The starting design is a 69-residue minibinder that lays a helix across its target, a phage tail collar domain-containing protein, and pairs a strand with one of the target's own.

Target: MKTALLAAAIATLAAPMPAYAGNDPFVGEIMLFSARYCPEDWVEADGRLLPIRGYDVLYTLLGNSYGGDGKTNFALPDLRKAIPAAATDQQKQLRYCIAMRGDYPRHP

Starting design: GLEDLSEEELRKLAEEAAKELIEFFRKQAEEAEKKGEKFYPVPEEVEPEIGPKGVIRLTPEWYTRYRNQ

Structure prediction before any mutation:
């Protein structure tokens, strides 16, 4: 399976499929995921409050722009209303997840 | 789940999701501007990418800039 992922990444040279396996996430990247839970190191962007301690990098990117006191906690964006209406089929169970681990984006 | 969708359906969904995210962030930026607050993550573009198992990555353009430097 690991080799198959590498082969899929190579296939993007001949096809429009992006090299997902070759791109590590940056903290704060977003994905639309079809499962009951976001994968390890991702958290659902549902407007929840997170402590700044332990999520320092994500806080540096988001600040308290989406809520929180900006001293001990901050909020994630609530992207549940941004899920396309055509995809709100109950059987899909779609959710947005935001990466809380990964490469740290550098200040431009 | 997303693995049940055809490639065309996934691409359409990814494009719609990108549009919904841009609209969300644009509205958030407008609210912050009304309050005189700085709104740091204000992407003008979101690049959808279809990953393995039908996962859709929706990378705001500011991360694309950092990743490609």
């Amino acid at each position: 399976m690991k080799t198959a992922l590498l082969a899929a990444a190579i296939a993007t040279l001949a096809a429009p499929m992006p090299a997902y396996a070759g791109n590590d996430p940056f903290v704060g990247e977003i994905m639309l995921f079809s499962a009951r839970y976001c994968p390890e190191d991702w958290v659902e962007a549902d407007g929840r409050l997170l402590p700044i301690r332990g999520y320092d990098v994500l806080y540096t990117l988001l600040g308290n722009s989406y809520g929180g006191d900006g001293k001990t906690n901050f909020a994630l964006p609530d992207l549940r209303k941004a899920i396309p209406a055509a995809a709100t089929d109950q059987q899909k169970q779609l959710r947005y997840c935001i990466a809380m681990r990964g490469d740290y984006p550098r200040h431009p | 789940g997303l693995e049940d969708l055809s490639e065309e359906e996934l691409r359409k969904l990814a494009e719609e999701a990108a549009k919904e995210l841009i609209e969300f962030f644009r509205k958030q930026a407008e609210e912050a501007e009304k309050k005189g607050e700085k709104f740091y993550p204000v992407p003008e573009e979101v690049e959808p990418e279809i990953g393995p198992k039908g996962v859709i990555r929706l990378t705001p353009e500011w991360y694309t800039r950092y990743r490609n430097q």

On the binder's helix, Leu21 and Phe25 cover a hydrophobic patch around target Ile30. On its second strand, Ile56 and Leu58 form backbone hydrogen bonds with target Leu32 and Ile30. All structures and binding effects here are computed, not measured. Residues belong to the binder unless marked as the target's.

## Mutant 1

Problem: Is F25V+Y63S+Y66V likely to strengthen binding?

Solution: No, it is predicted to be neutral. The smaller side chains give up contacts, including those with target Ile30 and Pro105. A new hydrogen bond from Trp62 to target Gly28 may compensate.

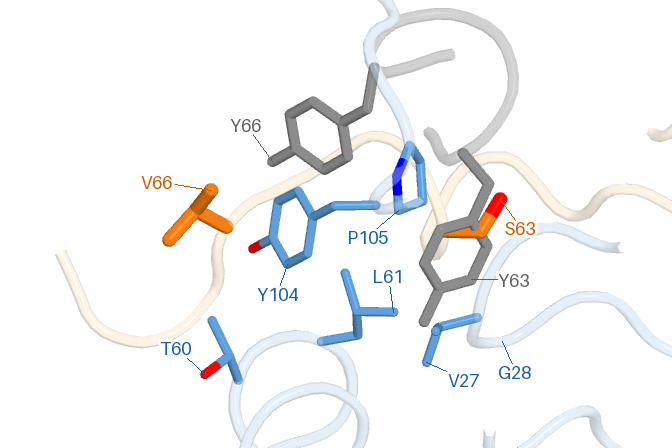
Y63S+Y66V near target Gly28, Leu61 and Pro105, with old side chains gray, new ones orange and target residues blue. Dashes in these pictures mark polar contacts in a single prediction; only those that persist from model to model count as bonds in the text.

## Mutant 2

Problem: Determine whether K38V+F39R+Y66V retains, exceeds or falls short of the starting design's binding.

Solution: It retains it in the model. Arg39 only grazes target Ser65 and Tyr66, where Phe39 rested, and Val66 releases the target's tail, suggesting that these aromatic contacts are dispensable.

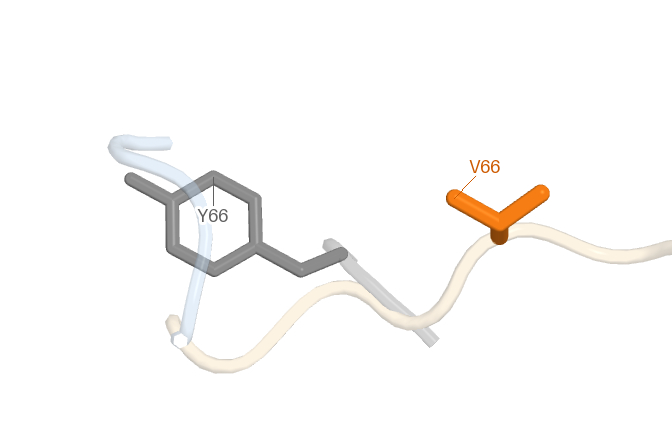
Y66V, with no target residue close enough to draw.

## Mutant 3

Problem: Does E20R+L21I+F39Y+Y63K make the binder stick better?

Solution: No, predicted binding stays roughly where it was. Ile21 keeps leucine's partners, and Arg20 adds a hydrogen bond to target Ile83, while positions 39 and 63 disengage. Gains and losses may cancel.

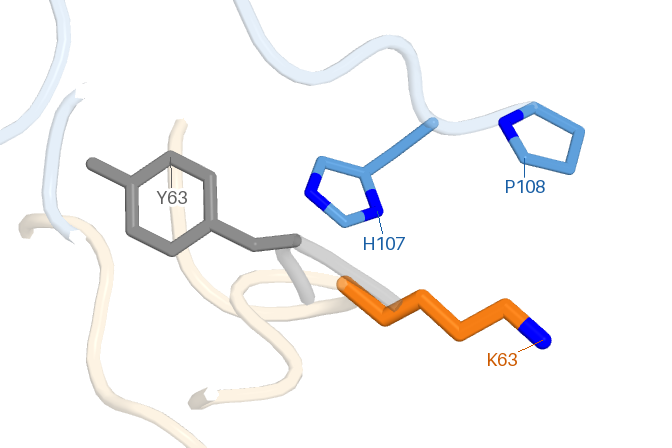
Y63K with target His107 and Pro108.

## Mutant 4

Problem: Tell whether P41V+G51M+W62Y gains or loses affinity.

Solution: It gains predicted affinity and becomes the best design so far. All three positions previously lacked steady contact. On the second strand, Tyr62 hydrogen-bonds to the backbone of target Gly28 and nestles against target Leu61, Leu62 and Pro105, a setting that plausibly suits a ring with a polar tip. On the first strand, Met51 reaches target Tyr20 and Ala21, and Val41 makes light contact. The credit cannot be divided among them.

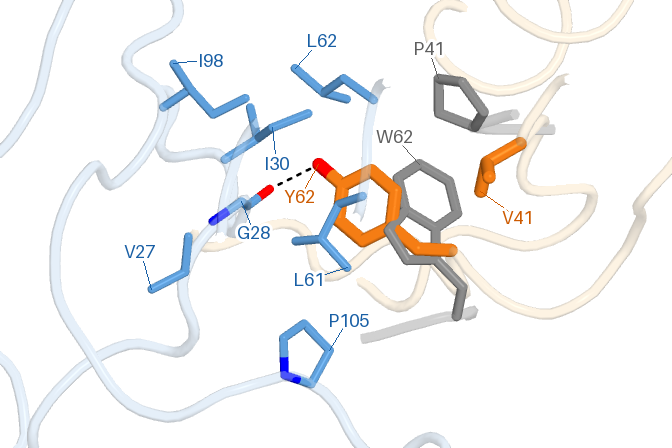
W62Y+P41V near target Gly28, Leu61 and Leu62.

## Mutant 5

Problem: Could you assess whether G1S+F39R+Y63K makes a better or a worse binder?

Solution: A better one, by prediction, and these mutations are carried forward too. Ser1 remains peripheral, Arg39 disengages, and Lys63 gives up target Arg106 and His107, none of which explains the gain. It may be indirect: the Val41 backbone now hydrogen-bonds to target Tyr66, and Thr59 meets target Glu29.

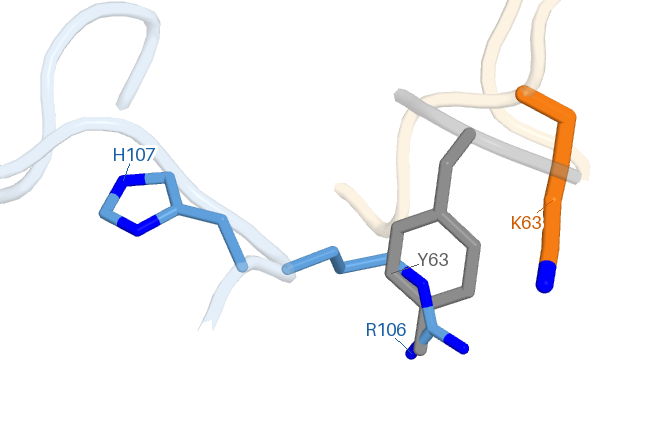
Y63K with target Arg106 and His107.

## Mutant 6

Problem: Would L2F+E20D+F24Y+V41P be a step backward?

Solution: Yes, predicted binding worsens greatly. Phe2 and Tyr24 add contacts and Asp20 stays against target Ala82, but Pro41 loses valine's backbone hydrogen bonds to target Ser65 and Tyr66. Proline has no backbone NH to donate, making it a likely contributor.

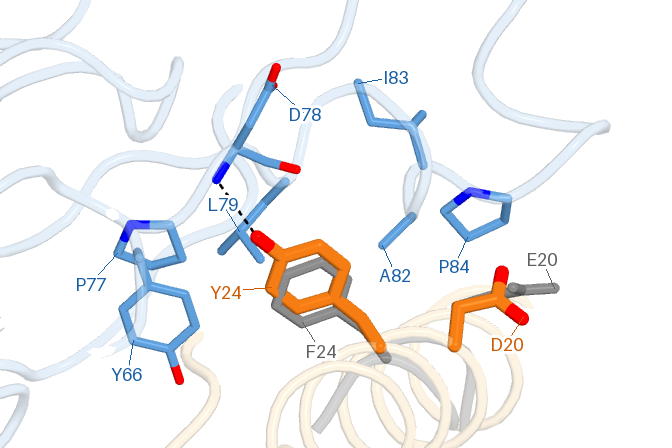
F24Y+E20D near target Tyr66, Asp78 and Ala82.

## Mutant 7

Problem: Is V41I+K53G+P60V likely to strengthen binding?

Solution: No, it is expected to weaken it. Ile41 reaches target Leu62 but loses the hydrogen bond to target Tyr66, perhaps because its bulk shifts the strand. Val60 touches target Ile30 as proline did, and loop position 53 stays off the interface.

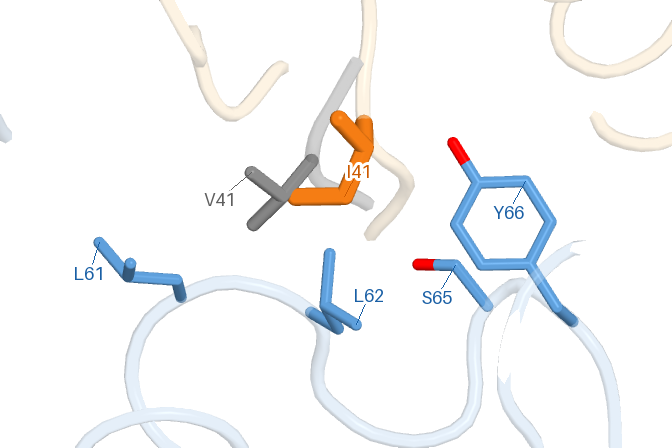
V41I near target Leu62, Ser65 and Tyr66.

## Mutant 8

Problem: Determine whether L21R+F25Y+V55I retains, exceeds or falls short of the binding of the best design so far.

Solution: It is predicted to fall far short. The binder cannot be placed reliably, so its new contacts are unknown. Leu21 sat among target Ile30, Leu79 and Tyr96, where burying arginine's charge would probably be costly.

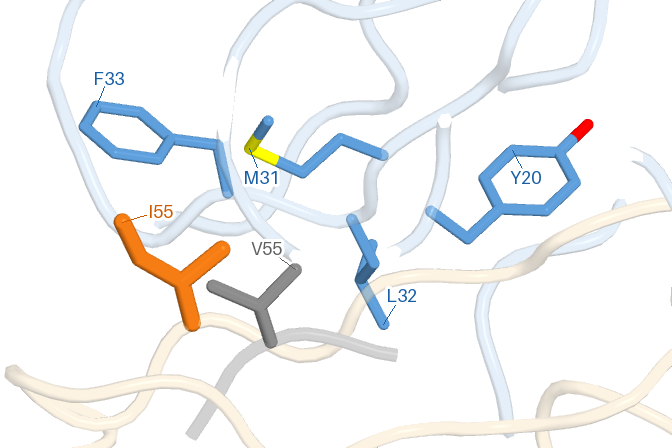
V55I with target Tyr20, Met31 and Phe33.

## Mutant 9

Problem: In your view, does L5Q+Y40Q+K53F+Y62F make the binder stick better?

Solution: No, modelled binding is much worse. Without the hydroxyl, Phe62 loses the hydrogen bond to target Gly28, and its ring contacts go too. Gln40 gains a hydrogen bond to target Ser65, but Val41 loses its backbone bonds. Either loss could matter, while positions 5 and 53 remain marginal.

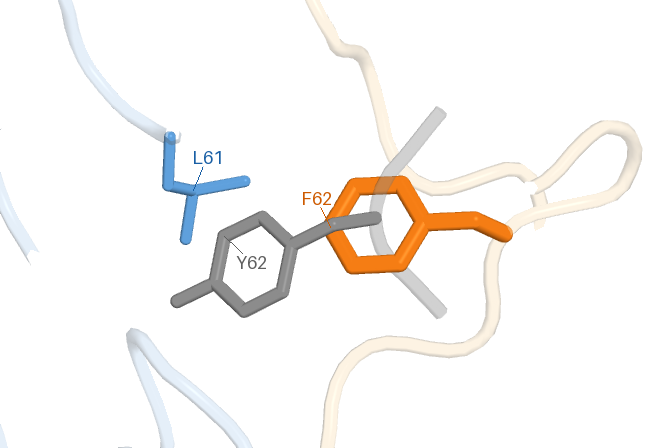
Y62F with target Leu61.

## Mutant 10

Problem: Say whether E20R+F24E+E47K+L58F gains or loses affinity.

Solution: It gains computed affinity and becomes the best design so far. On the helix, Arg20 adds a hydrogen bond to the backbone of target Lys81, and Glu24 lies against that lysine, possibly helped by opposite charge. Phe25 takes over target Pro77 and Leu79 from the former Phe24. Phe58 preserves leucine's strand pairing and hydrophobic partners, and Lys47 makes no lasting contact. No mutation's share is isolated.

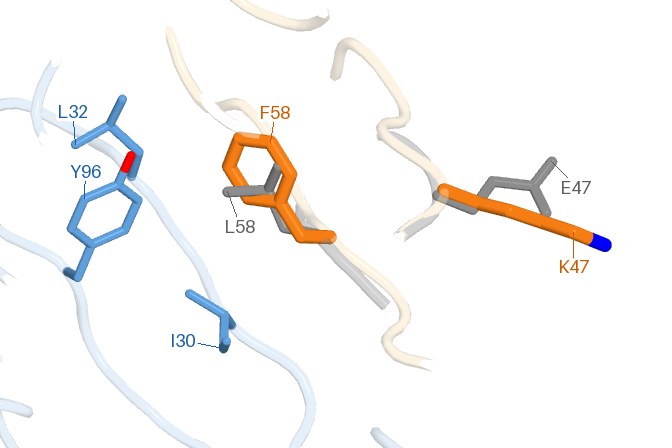
L58F+E47K with target Ile30, Leu32 and Tyr96.

## Mutant 11

Problem: Does F25L+V41G+Y62H turn this into a better or a worse binder?

Solution: A far worse one, by prediction. Leu25 no longer reaches target Ile30, Gly41 loses the hydrogen bond to target Ser65, and His62 holds none of tyrosine's contacts. The smaller residues seem to loosen several anchors together.

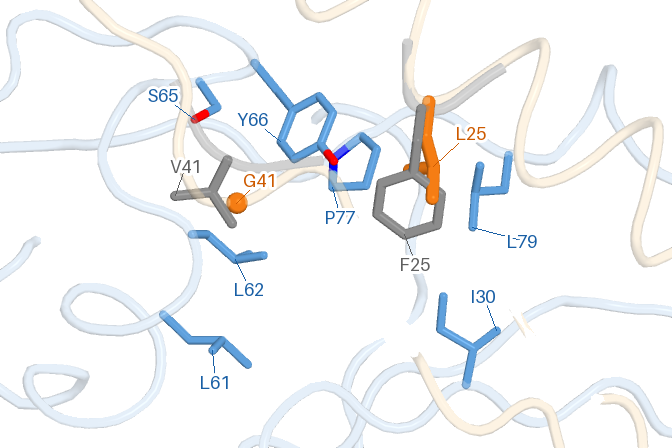
F25L+V41G near target Ile30, Ser65 and Tyr66.

## Mutant 12

Problem: Would A29M+T59H+P60T be a step backward?

Solution: Yes, modelled binding worsens. His59 keeps the hydrogen bond to target Glu29 and Thr60 adds one to target Gly28, but helix positions 29 and 32 leave target Tyr66. Methionine may be too large for alanine's place.

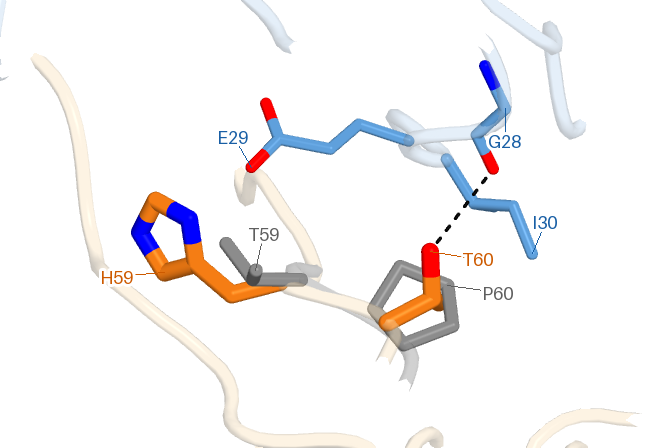
P60T+T59H near target Gly28, Glu29 and Ile30.

## Mutant 13

Problem: Is A17V+E24F+F25L+Y40F likely to strengthen binding?

Solution: No, it is predicted to weaken it sharply. No trustworthy arrangement emerges to explain why. Valine might crowd target Pro84, where Ala17 fitted, and Leu25 might again miss target Ile30.

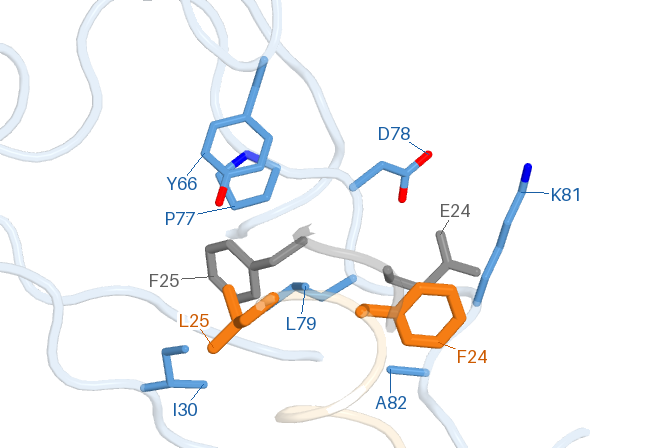
E24F+F25L with target Ile30, Tyr66, Leu79 and Lys81.

## Mutant 14

Problem: Determine whether L13F+A17E+P43E retains, exceeds or falls short of the binding of the best design so far.

Solution: It falls far short in the model. Phe13 trades target Ala87 for Leu32, Glu17 leaves target Pro84 to hydrogen-bond with target Tyr96, and Glu43 loses a faint contact. Glu16 and Arg20 also release target Pro84, suggesting that the larger side chains displace the helix.

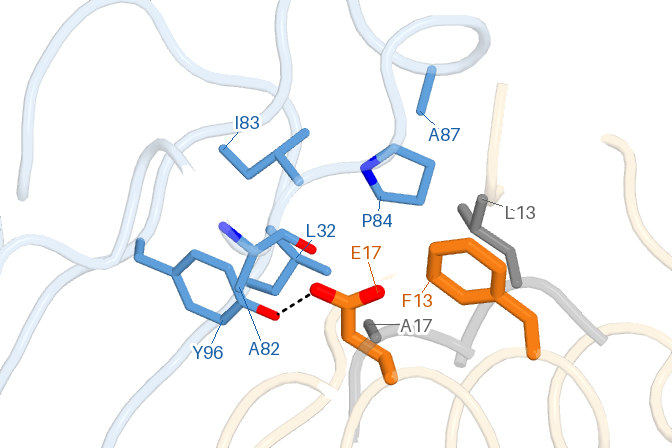
A17E+L13F near target Leu32, Pro84 and Tyr96.

## Mutant 15

Problem: Does A17R+F25Y+Q28E help the binder stick to the target?

Solution: No, predicted binding is far worse, and the binder's placement is uncertain. Arginine may not fit alanine's space beside target Pro84, and Glu28 could repel target Asp78, whose backbone Gln28 hydrogen-bonded to.

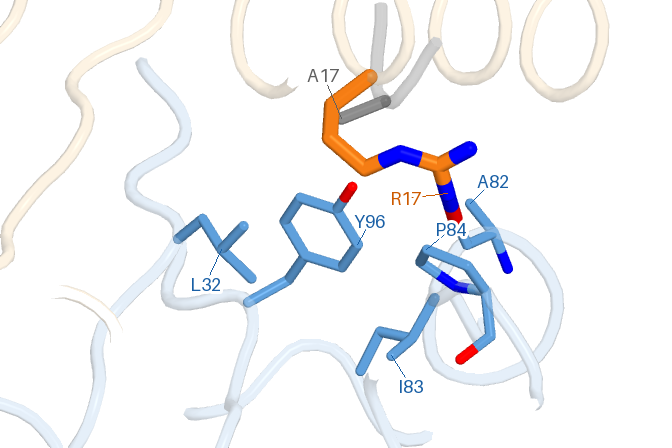
A17R with target Leu32, Pro84 and Tyr96.

## Mutant 16

Problem: Does S1V+R20Q+F25Y+Y62W gain or lose affinity?

Solution: It loses predicted affinity. Tyr25 keeps phenylalanine's partners and Val1 stays clear of the target. Gln20 and Trp62 remain in contact but lack the hydrogen bonds to the backbone of target Lys81 and Gly28, which may explain the decline.

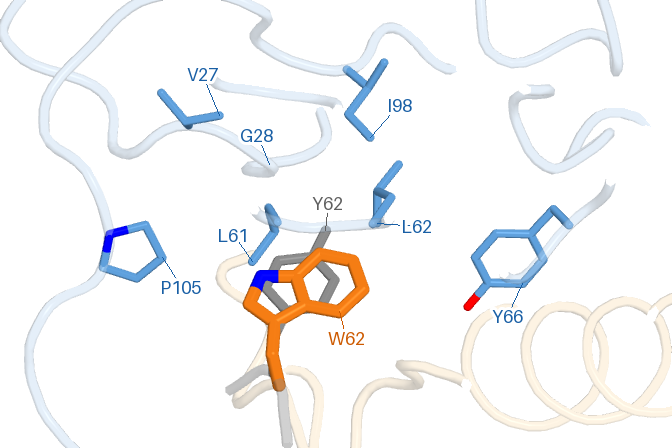
Y62W near target Gly28, Leu61, Leu62 and Pro105.

## Mutant 17

Problem: Assess whether R20F+F25E+E37K+P60N makes a better or a worse binder.

Solution: A much worse one in the model. Glu25 keeps only target Leu79 from phenylalanine's hydrophobic patch, where a charge is probably unwelcome. Phe20 loses arginine's hydrogen bond, Asn60 leaves target Ile30, and Lys37 merely skims the surface.

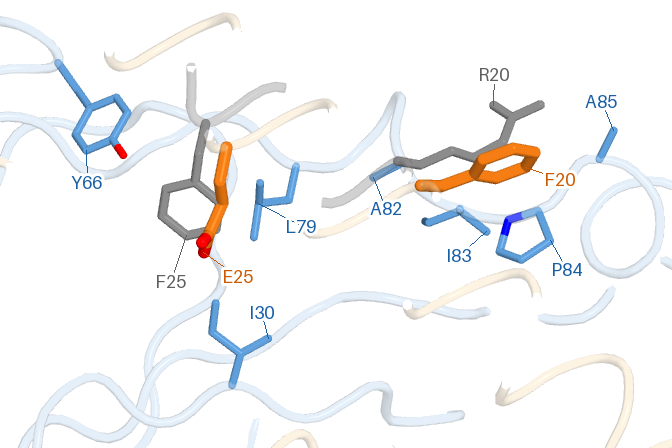
R20F+F25E near target Ile30, Leu79, Ala82 and Pro84.

## The final design

Mutant 10 is the overall best, with far better predicted binding than the start. It carries G1S+E20R+F24E+F39R+P41V+E47K+G51M+L58F+W62Y+Y63K.

Final design: SLEDLSEEELRKLAEEAAKRLIEEFRKQAEEAEKKGEKRYVVPEEVKPEIMPKGVIRFTPEYKTRYRNQ

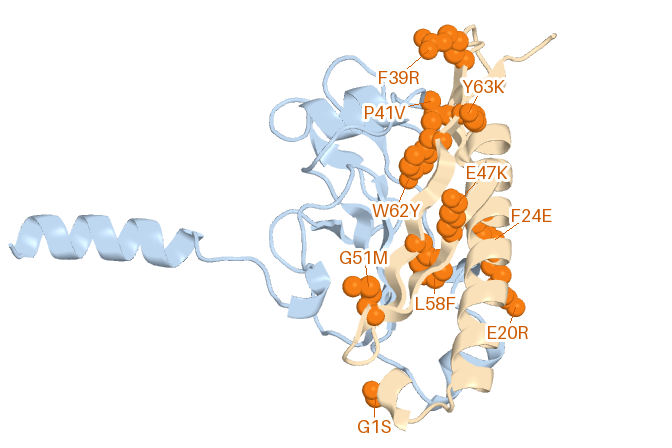
The final complex, with the target pale blue, the binder pale orange and side chains that differ from the start as orange spheres.

## What this target wants

The predictions favor a strand paired with target Ile30 and Leu32 through positions 58 and 56, beside a salt bridge from Arg57 to target Glu29. Hydrophobic side chains at 21, 25 and 58 cover the patch formed by target Ile30, Leu79 and Tyr96.

Around that core, they favor hydrogen bonds involving backbone: Tyr62 to target Gly28, Val41 to target Ser65 and Tyr66, and Arg20 to target Lys81. Alanine appears to suit helix positions 17 and 29, while the binder's aromatic rings at 39, 63 and 66 look dispensable.

They disfavor charge at 21 or 25, bulk at 17, and replacing Val41 or Tyr62, even with similar residues. Because every mutant combines several mutations, each of these preferences remains an inference.